The target was a DUF6314 domain-containing protein from Actinomycetes, or possibly one domain of it: MTETRTPPTDLLGEWAFQRRIDDRAGRRRGTVQGRMRLLEQPDGRVLWQEKGELRWPGSDPLPVQRTLYVVPREDDEDAWMVTFADGRDFHPWRPGEVVEHPCNADLYRGLVHPPTPGSRGWSVMWECTGPDKDYSMTTLVRPA

The starting design was a 66-residue minibinder: MNLEELSADELIELARRSPAETAIAIYREMRRRGEDREVVYPIKPDGAPPNLKKPPDLVVVPRRRR

A model of the two together, with the target as the first chain:
């Protein structure tokens, strides 16, 4: 009866975020700071969009954007899938649970930490390892 | 070729065919001019930065702040 996972519809609204990037293969650390929006669409998807500025040491900031959707699965009404803007699957929406996604020679590990009572924030962690990749990122998300 | 001599449309077309390092110079020129459009770099789905050594899958958006 009760789902323990936070649905994406609990996170609708505007958010501020800060992402820290530790690129170990490239031996540099960077940030992205900006705004993130989760908006319910007429077809039942949740638009998940961020806009911000990427900053590496010694470089000009760059404007960046990411558009994702969180889409209900046709095979399980209580399950959601995160997709790219073009609808291809990225990963299941499973807050509180580590997901692994091997892709070619790379291994991606992700974790969405949902808000807890007493905190209005949430976070997303990613780590990628592979022959030419070794990086991790933590994104902290707070009310705008 | 001098980027200052190109129209905004020509700059955008050049950015689409160029490595991201050249596209960065084009972004700076458009911003210097106060263009109503900007070239924005899509980041990877996990949030990782784009590969700047290849022509980017850049997006052109209005710069009107809404």
């Amino acid at each position: 009866m009760t789902e323990t996972r936070t649905p994406p519809t609990d996170l609708l609204g505007e958010w501020a975020f800060q992402r820290r990037i530790d690129d170990r293969a490239g031996r540099r650390r960077g940030t992205v700071q900006g705004r993130m929006r989760l908006l319910e669409q007429p077809d039942g998807r949740v638009l998940w969009q961020e806009k911000g500025e990427l900053r590496w040491p010694g470089s000009d900031p760059l404007p960046v954007q990411r558009t994702l959707y969180v889409v209900p699965r046709e095979d399980d009404e209580d399950a959601w899938m995160v997709t790219f803007a073009d609808g291809r699957d990225f990963h299941p929406w499973r807050p509180g649970e580590v997901v692994e996604h091997p892709c070619n020679a790379d291994l991606y590990r992700g974790l969405v930490h949902p808000p807890t009572p007493g905190s209005r924030g949430w976070s997303v962690m990613w780590e990628c390892t592979g022959p030419d990749k070794d990086y991790s990122m933590t994104t902290l998300v707070r009310p705008a | 070729m001098n980027l200052e001599e190109l129209s905004a449309d020509e700059l955008i077309e050049l950015a689409r065919r160029s490595p991201a390092e050249t596209a960065i110079a084009i972004y700076r020129e458009m911003r210097r001019r106060g263009e109503d459009r900007e070239v924005v770099y899509p980041i990877k789905p996990d949030g990782a930065p784009p590969n700047l050594k290849k022509p980017p899958d850049l997006v052109v958006v209005p710069r009107r702040r809404r």

The site centred on a target β-strand spanning L62 to R66. The binder's first strand paired with it through backbone hydrogen bonds, while its second helix rested against target L62 and P63. The binder loop following that first strand reached a largely aromatic and nonpolar surface that included target W56, F84, F90, Y108, W126, Y135 and M137. All structures and outcomes described here were computed, not measured.

## Design 1: I24→T/D46→N

With I24→T/D46→N, the binder was predicted to bind far less readily than the starting design. Its helix residue I24 had lain against target L62. In the loop, D46 had nestled among target Y108, W126, Y135 and M137, hydrogen bonding to Y135. The variant could not be placed reliably on the target, and the loss of nonpolar surface could not be separated from the loss of charge. The starting design remained the running best.

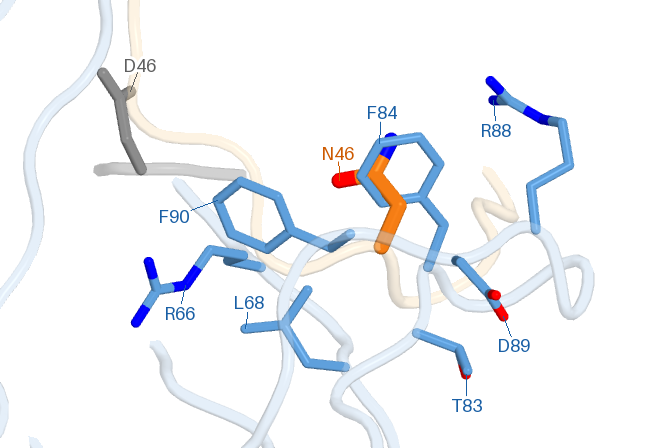
D46→N laid onto the earlier design's pose near target R66, F84 and F90, with the old side chain gray, the new one orange and target residues blue. Throughout, dashed lines are the polar contacts of just the one model drawn; only those that persist from model to model count as bonds in the text.

## Design 2: Y41→F

Carrying Y41→F, the modelled complex appeared more stable than the running best. This strand position kept its backbone hydrogen bonds to target P63 and Q65, and the new ring also met target L62. Removing the hydroxyl probably suited that nonpolar neighbour. F41 was carried forward.

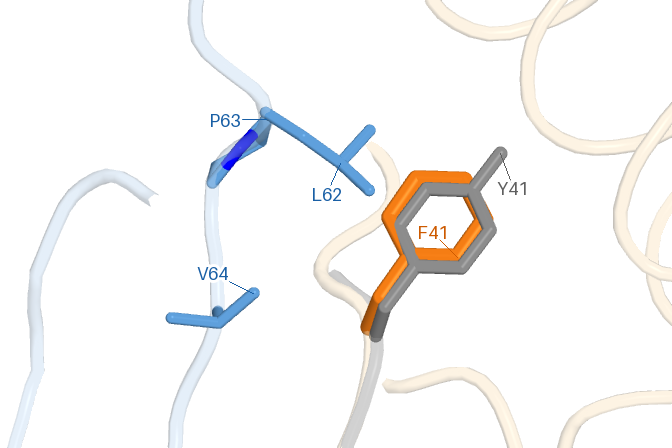
Y41→F beside target L62, P63 and V64.

## Design 3: G47→A

Much weaker binding was computed for G47→A, which was not kept. The backbone of this loop glycine had hydrogen bonded to target R19, whereas the variant had no dependable binding arrangement. Glycine tolerates tight spaces and unusual backbone angles, so even a methyl group may have disturbed the loop.

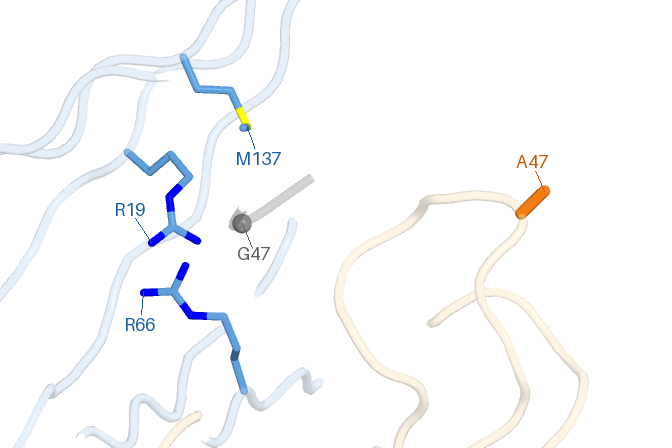
G47→A laid onto the earlier pose, with target R19, R66 and M137.

## Design 4: Y27→K/A48→E

After Y27→K/A48→E, the binder was expected to engage the target far less readily than the running best. Its helix residue Y27 had touched target P63, and its loop residue A48 had sat against target Y135 and M137. The new contacts were uncertain. Both substitutions brought charge to largely nonpolar contacts, so either could have been responsible, and neither was retained.

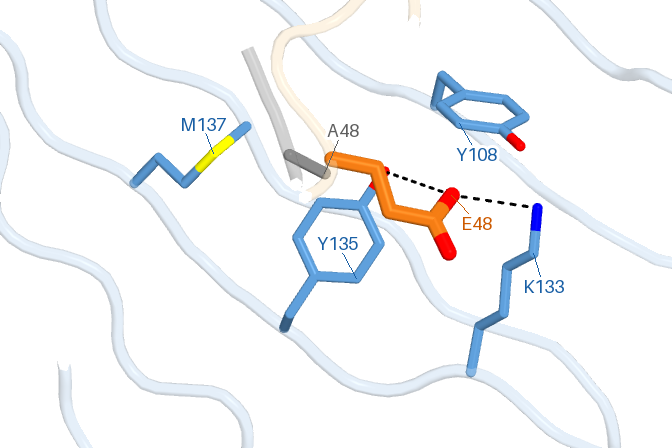
A48→E with target Y108, K133, Y135 and M137.

## Design 5: P45→F

With P45→F, the predicted complex looked much less stable than the running best, which stayed unchanged. Binder P45 had fitted against target F84 and F90 while its backbone hydrogen bonded to target R66. Phenylalanine might seem a natural partner for those rings, but no trustworthy placement emerged. The loop probably depended on proline's compact shape and restricted backbone.

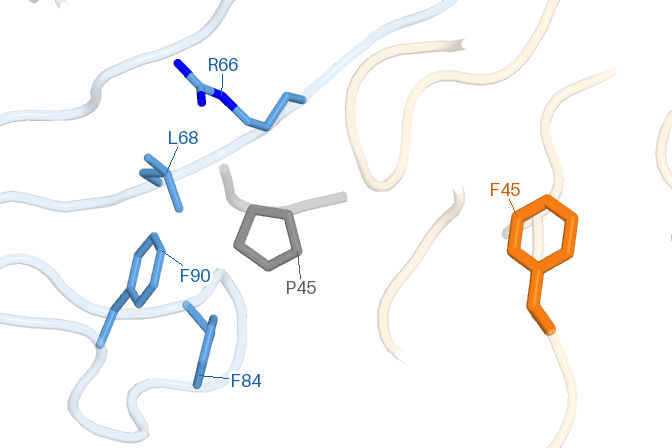
P45→F laid onto the earlier pose, with target R66, L68, F84 and F90.

## Design 6: P49→V

For P49→V, the calculation gave much weaker binding, and proline was kept. This second loop proline had rested on target I21, L54 and W56. Valine is similarly small and nonpolar, yet it left the binder's position unresolved, suggesting that hydrophobicity alone was insufficient.

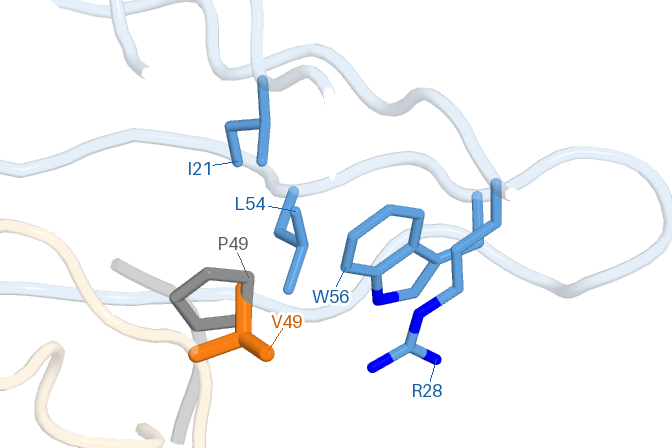
P49→V with target I21, R28, L54 and W56.

## Design 7: P49→Y

Bearing P49→Y, the binder was predicted to bind less readily than the running best and was set aside. The setback was smaller than with valine, but contacts with target I21, L54 and W56 again could not be established. Together, the two substitutions suggested that proline's ring helped shape the loop for this patch.

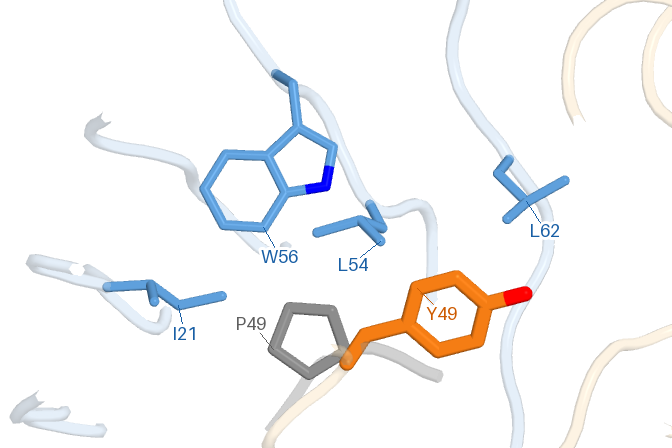
P49→Y with target I21, L54, W56 and L62.

## Design 8: R31→P/R65→Y

Carrying R31→P/R65→Y, the modelled complex appeared less stable than the running best. Neither binder arginine had made a lasting target contact, and P31 made none either. Binder Y65 reached target R37 and K51, and binder E38 gained a salt bridge to that lysine, while binder I43 lost contact with target E50. Proline may have distorted the second helix enough to outweigh the gains, although its effect was not isolated. Both substitutions were dropped.

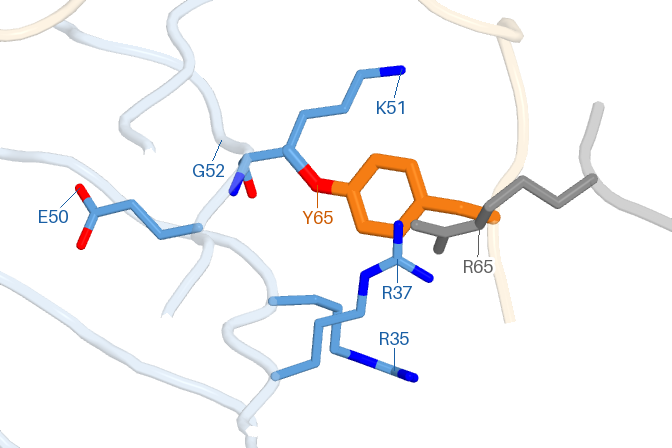
R65→Y near target R37, E50 and K51, with the old binder laid onto the new pose.

## Design 9: D46→S

Far weaker binding was computed for D46→S, so aspartate stayed. Its contacts with target Y108, W126, Y135 and M137 gave way to an uncertain arrangement. Serine can hydrogen bond, but it is shorter and uncharged. Since the asparagine in design 1 also lacked charge, a need for the carboxylate would fit both results.

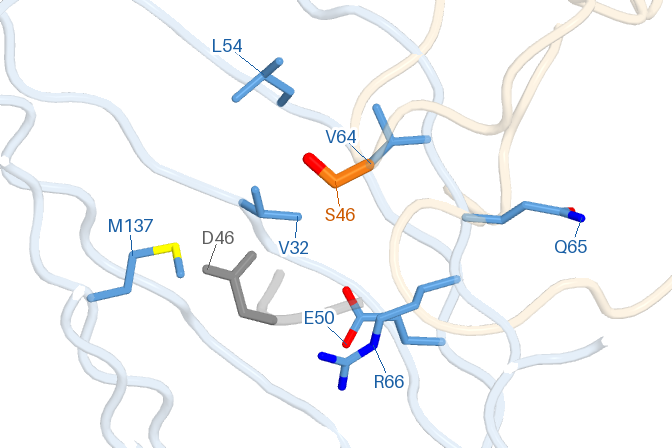
D46→S laid onto the earlier pose, with target E50, V64, R66 and M137.

## Design 10: R31→F/V59→N

With R31→F/V59→N, the binder was expected to bind far less readily, and the running best stood. Its helix residue R31 had lacked a persistent target partner, and V59, in its second strand, had only grazed target Q65. The variant could not be positioned reliably, and these sparse contacts did not explain so large a loss.

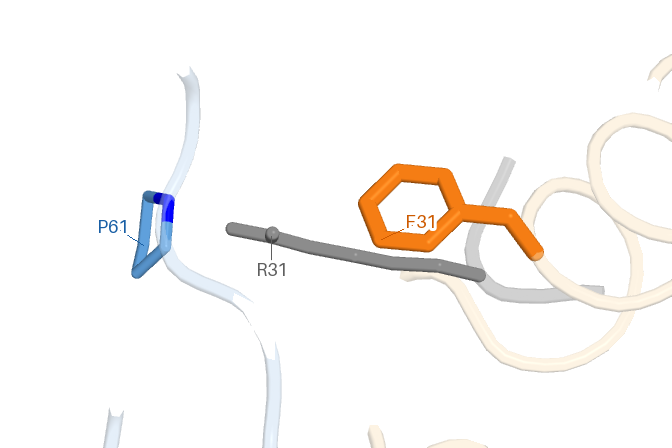
R31→F laid onto the earlier pose, with target P61.

## Design 11: V39→I/I43→L

Carrying V39→I/I43→L, the predicted complex appeared far more stable than the running best. In the binder's first strand, I39 only brushed target P63, as valine had. Just beyond that strand, L43 preserved the contacts with target V64 and R66 and the backbone hydrogen bond to target Q65, but now leaned on Q65 instead of target E50. Leucine's different branching may have improved the fit, although neither substitution was tested alone. Both were carried forward.

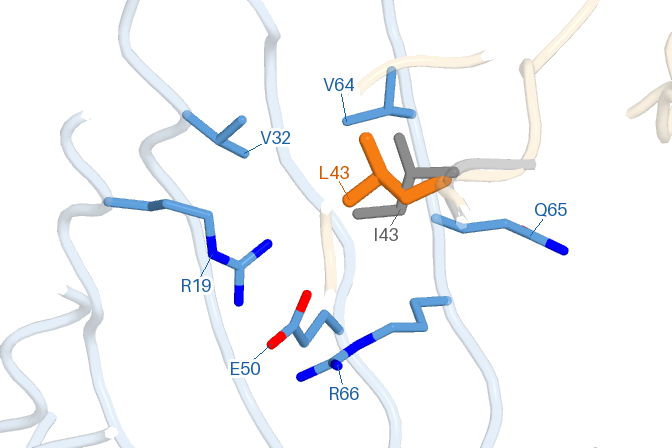
I43→L with target E50, V64, Q65 and R66.

## Design 12: G47→K

For G47→K, computed binding was much weaker than for the new running best, and glycine was retained. No credible placement remained to support the backbone hydrogen bond to target R19. Lysine might have been repelled by that arginine, but neutral alanine had also fared badly, making crowding or backbone strain the likelier shared cause.

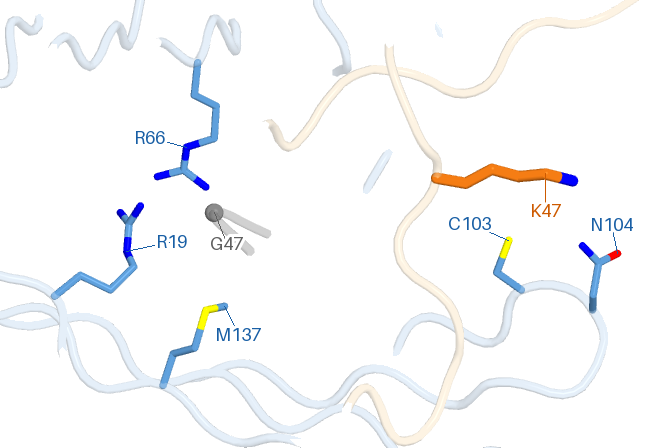
G47→K laid onto the earlier pose, with target R19, R66, N104 and M137.

## Design 13: A48→S

After A48→S, the binder was predicted to bind about as readily as before. Serine kept alanine's contacts with target Y135 and M137 and added a hydrogen bond to Y135. That bond may merely have repaid the cost of taking the hydroxyl out of water. The running best kept alanine.

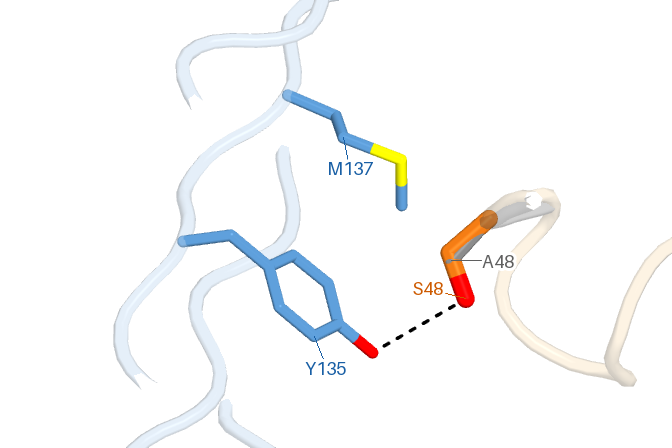
A48→S beside target Y135 and M137.

## Design 14: V59→Q

With V59→Q, the modelled complex looked about as stable as the running best. Valine by then lay against target Q65, and glutamine did the same. This second-strand position thus appeared to tolerate a longer, polar side chain, but the substitution was not adopted.

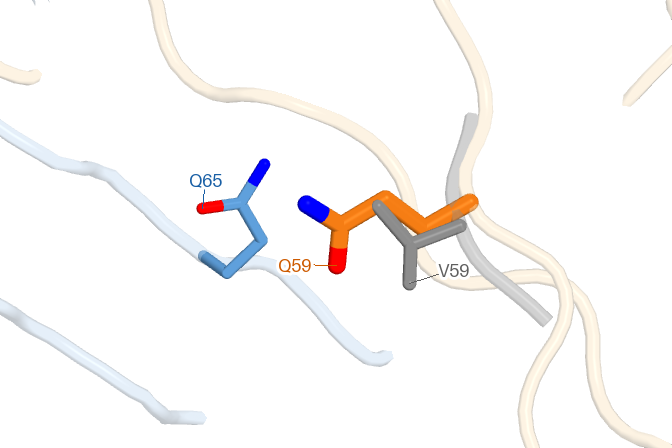
V59→Q beside target Q65.

## Design 15: A48→W

Weaker binding was computed for A48→W, which was discarded. Tryptophan retained target Y135 and M137 as neighbours and extended to target I21 and D23. Elsewhere, binder R28 gained a salt bridge to target D60, binder F41 met target P63, and binder K44 was no longer close to target K133. However, binder D46 stopped resting against target Y135, and binder V59 parted from target Q65. The bulky ring may have bought new contacts by shifting the binder from a better fit.

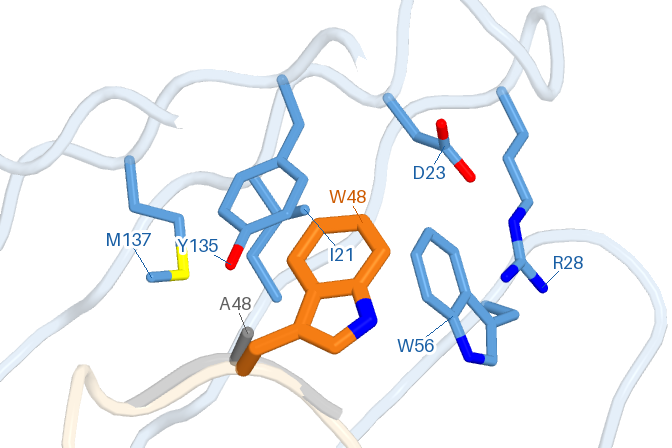
A48→W with target I21, D23, Y135 and M137.

## Design 16: P42→I/K44→G

Bearing P42→I/K44→G, the binder was predicted to bind more readily than the running best. Its strand residue I42 settled against target Q65, which proline had only skimmed, while binder V59 lost that contact. In the loop, K44 had placed a positive charge near target K133, whereas G44 just brushed target R66. Closer packing, relief of repulsion or both could have accounted for the gain. Both substitutions were kept.

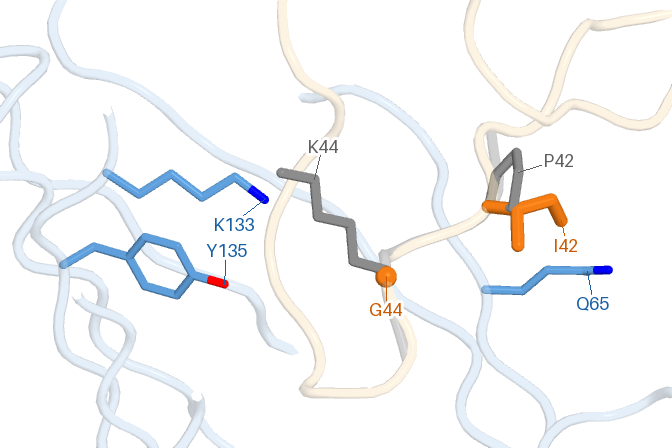
P42→I/K44→G with target Q65, K133 and Y135.

## The final design and the target's preferences

Design 16 was the best overall, combining V39→I/Y41→F/P42→I/I43→L/K44→G: MNLEELSADELIELARRSPAETAIAIYREMRRRGEDREIVFILGPDGAPPNLKKPPDLVVVPRRRR

It ranked far above the starting design, and its interface was predicted with confidence.

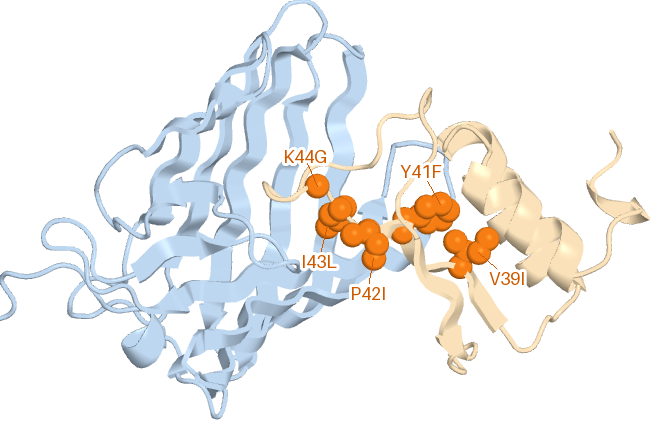
The whole final complex, with the target pale blue, the binder pale orange and side chains that differ from the start as orange spheres.

The predictions favoured a binder that paired its backbone with target P63 and Q65 and covered that strand with nonpolar side chains. V40, F41, I42 and L43 served this purpose, while helix residues I24 and Y27 covered target L62. Phenylalanine was preferred to tyrosine at binder position 41. I39 with L43, and I42 with G44, were supported only as pairs, the latter consistent with keeping positive charge away from target K133.

In the binder loop, the predictions favoured proline at 45 against target F84 and F90, aspartate at 46 by target Y135, glycine at 47 by target R19, and proline at 49 against target I21, L54 and W56. Position 48 suited a small residue, alanine or serine. They argued against replacing either of those prolines or the aspartate, adding a side chain at 47 or bulk at 48, and, less certainly, putting charge at 27 or 48 or proline at 31 in the second helix.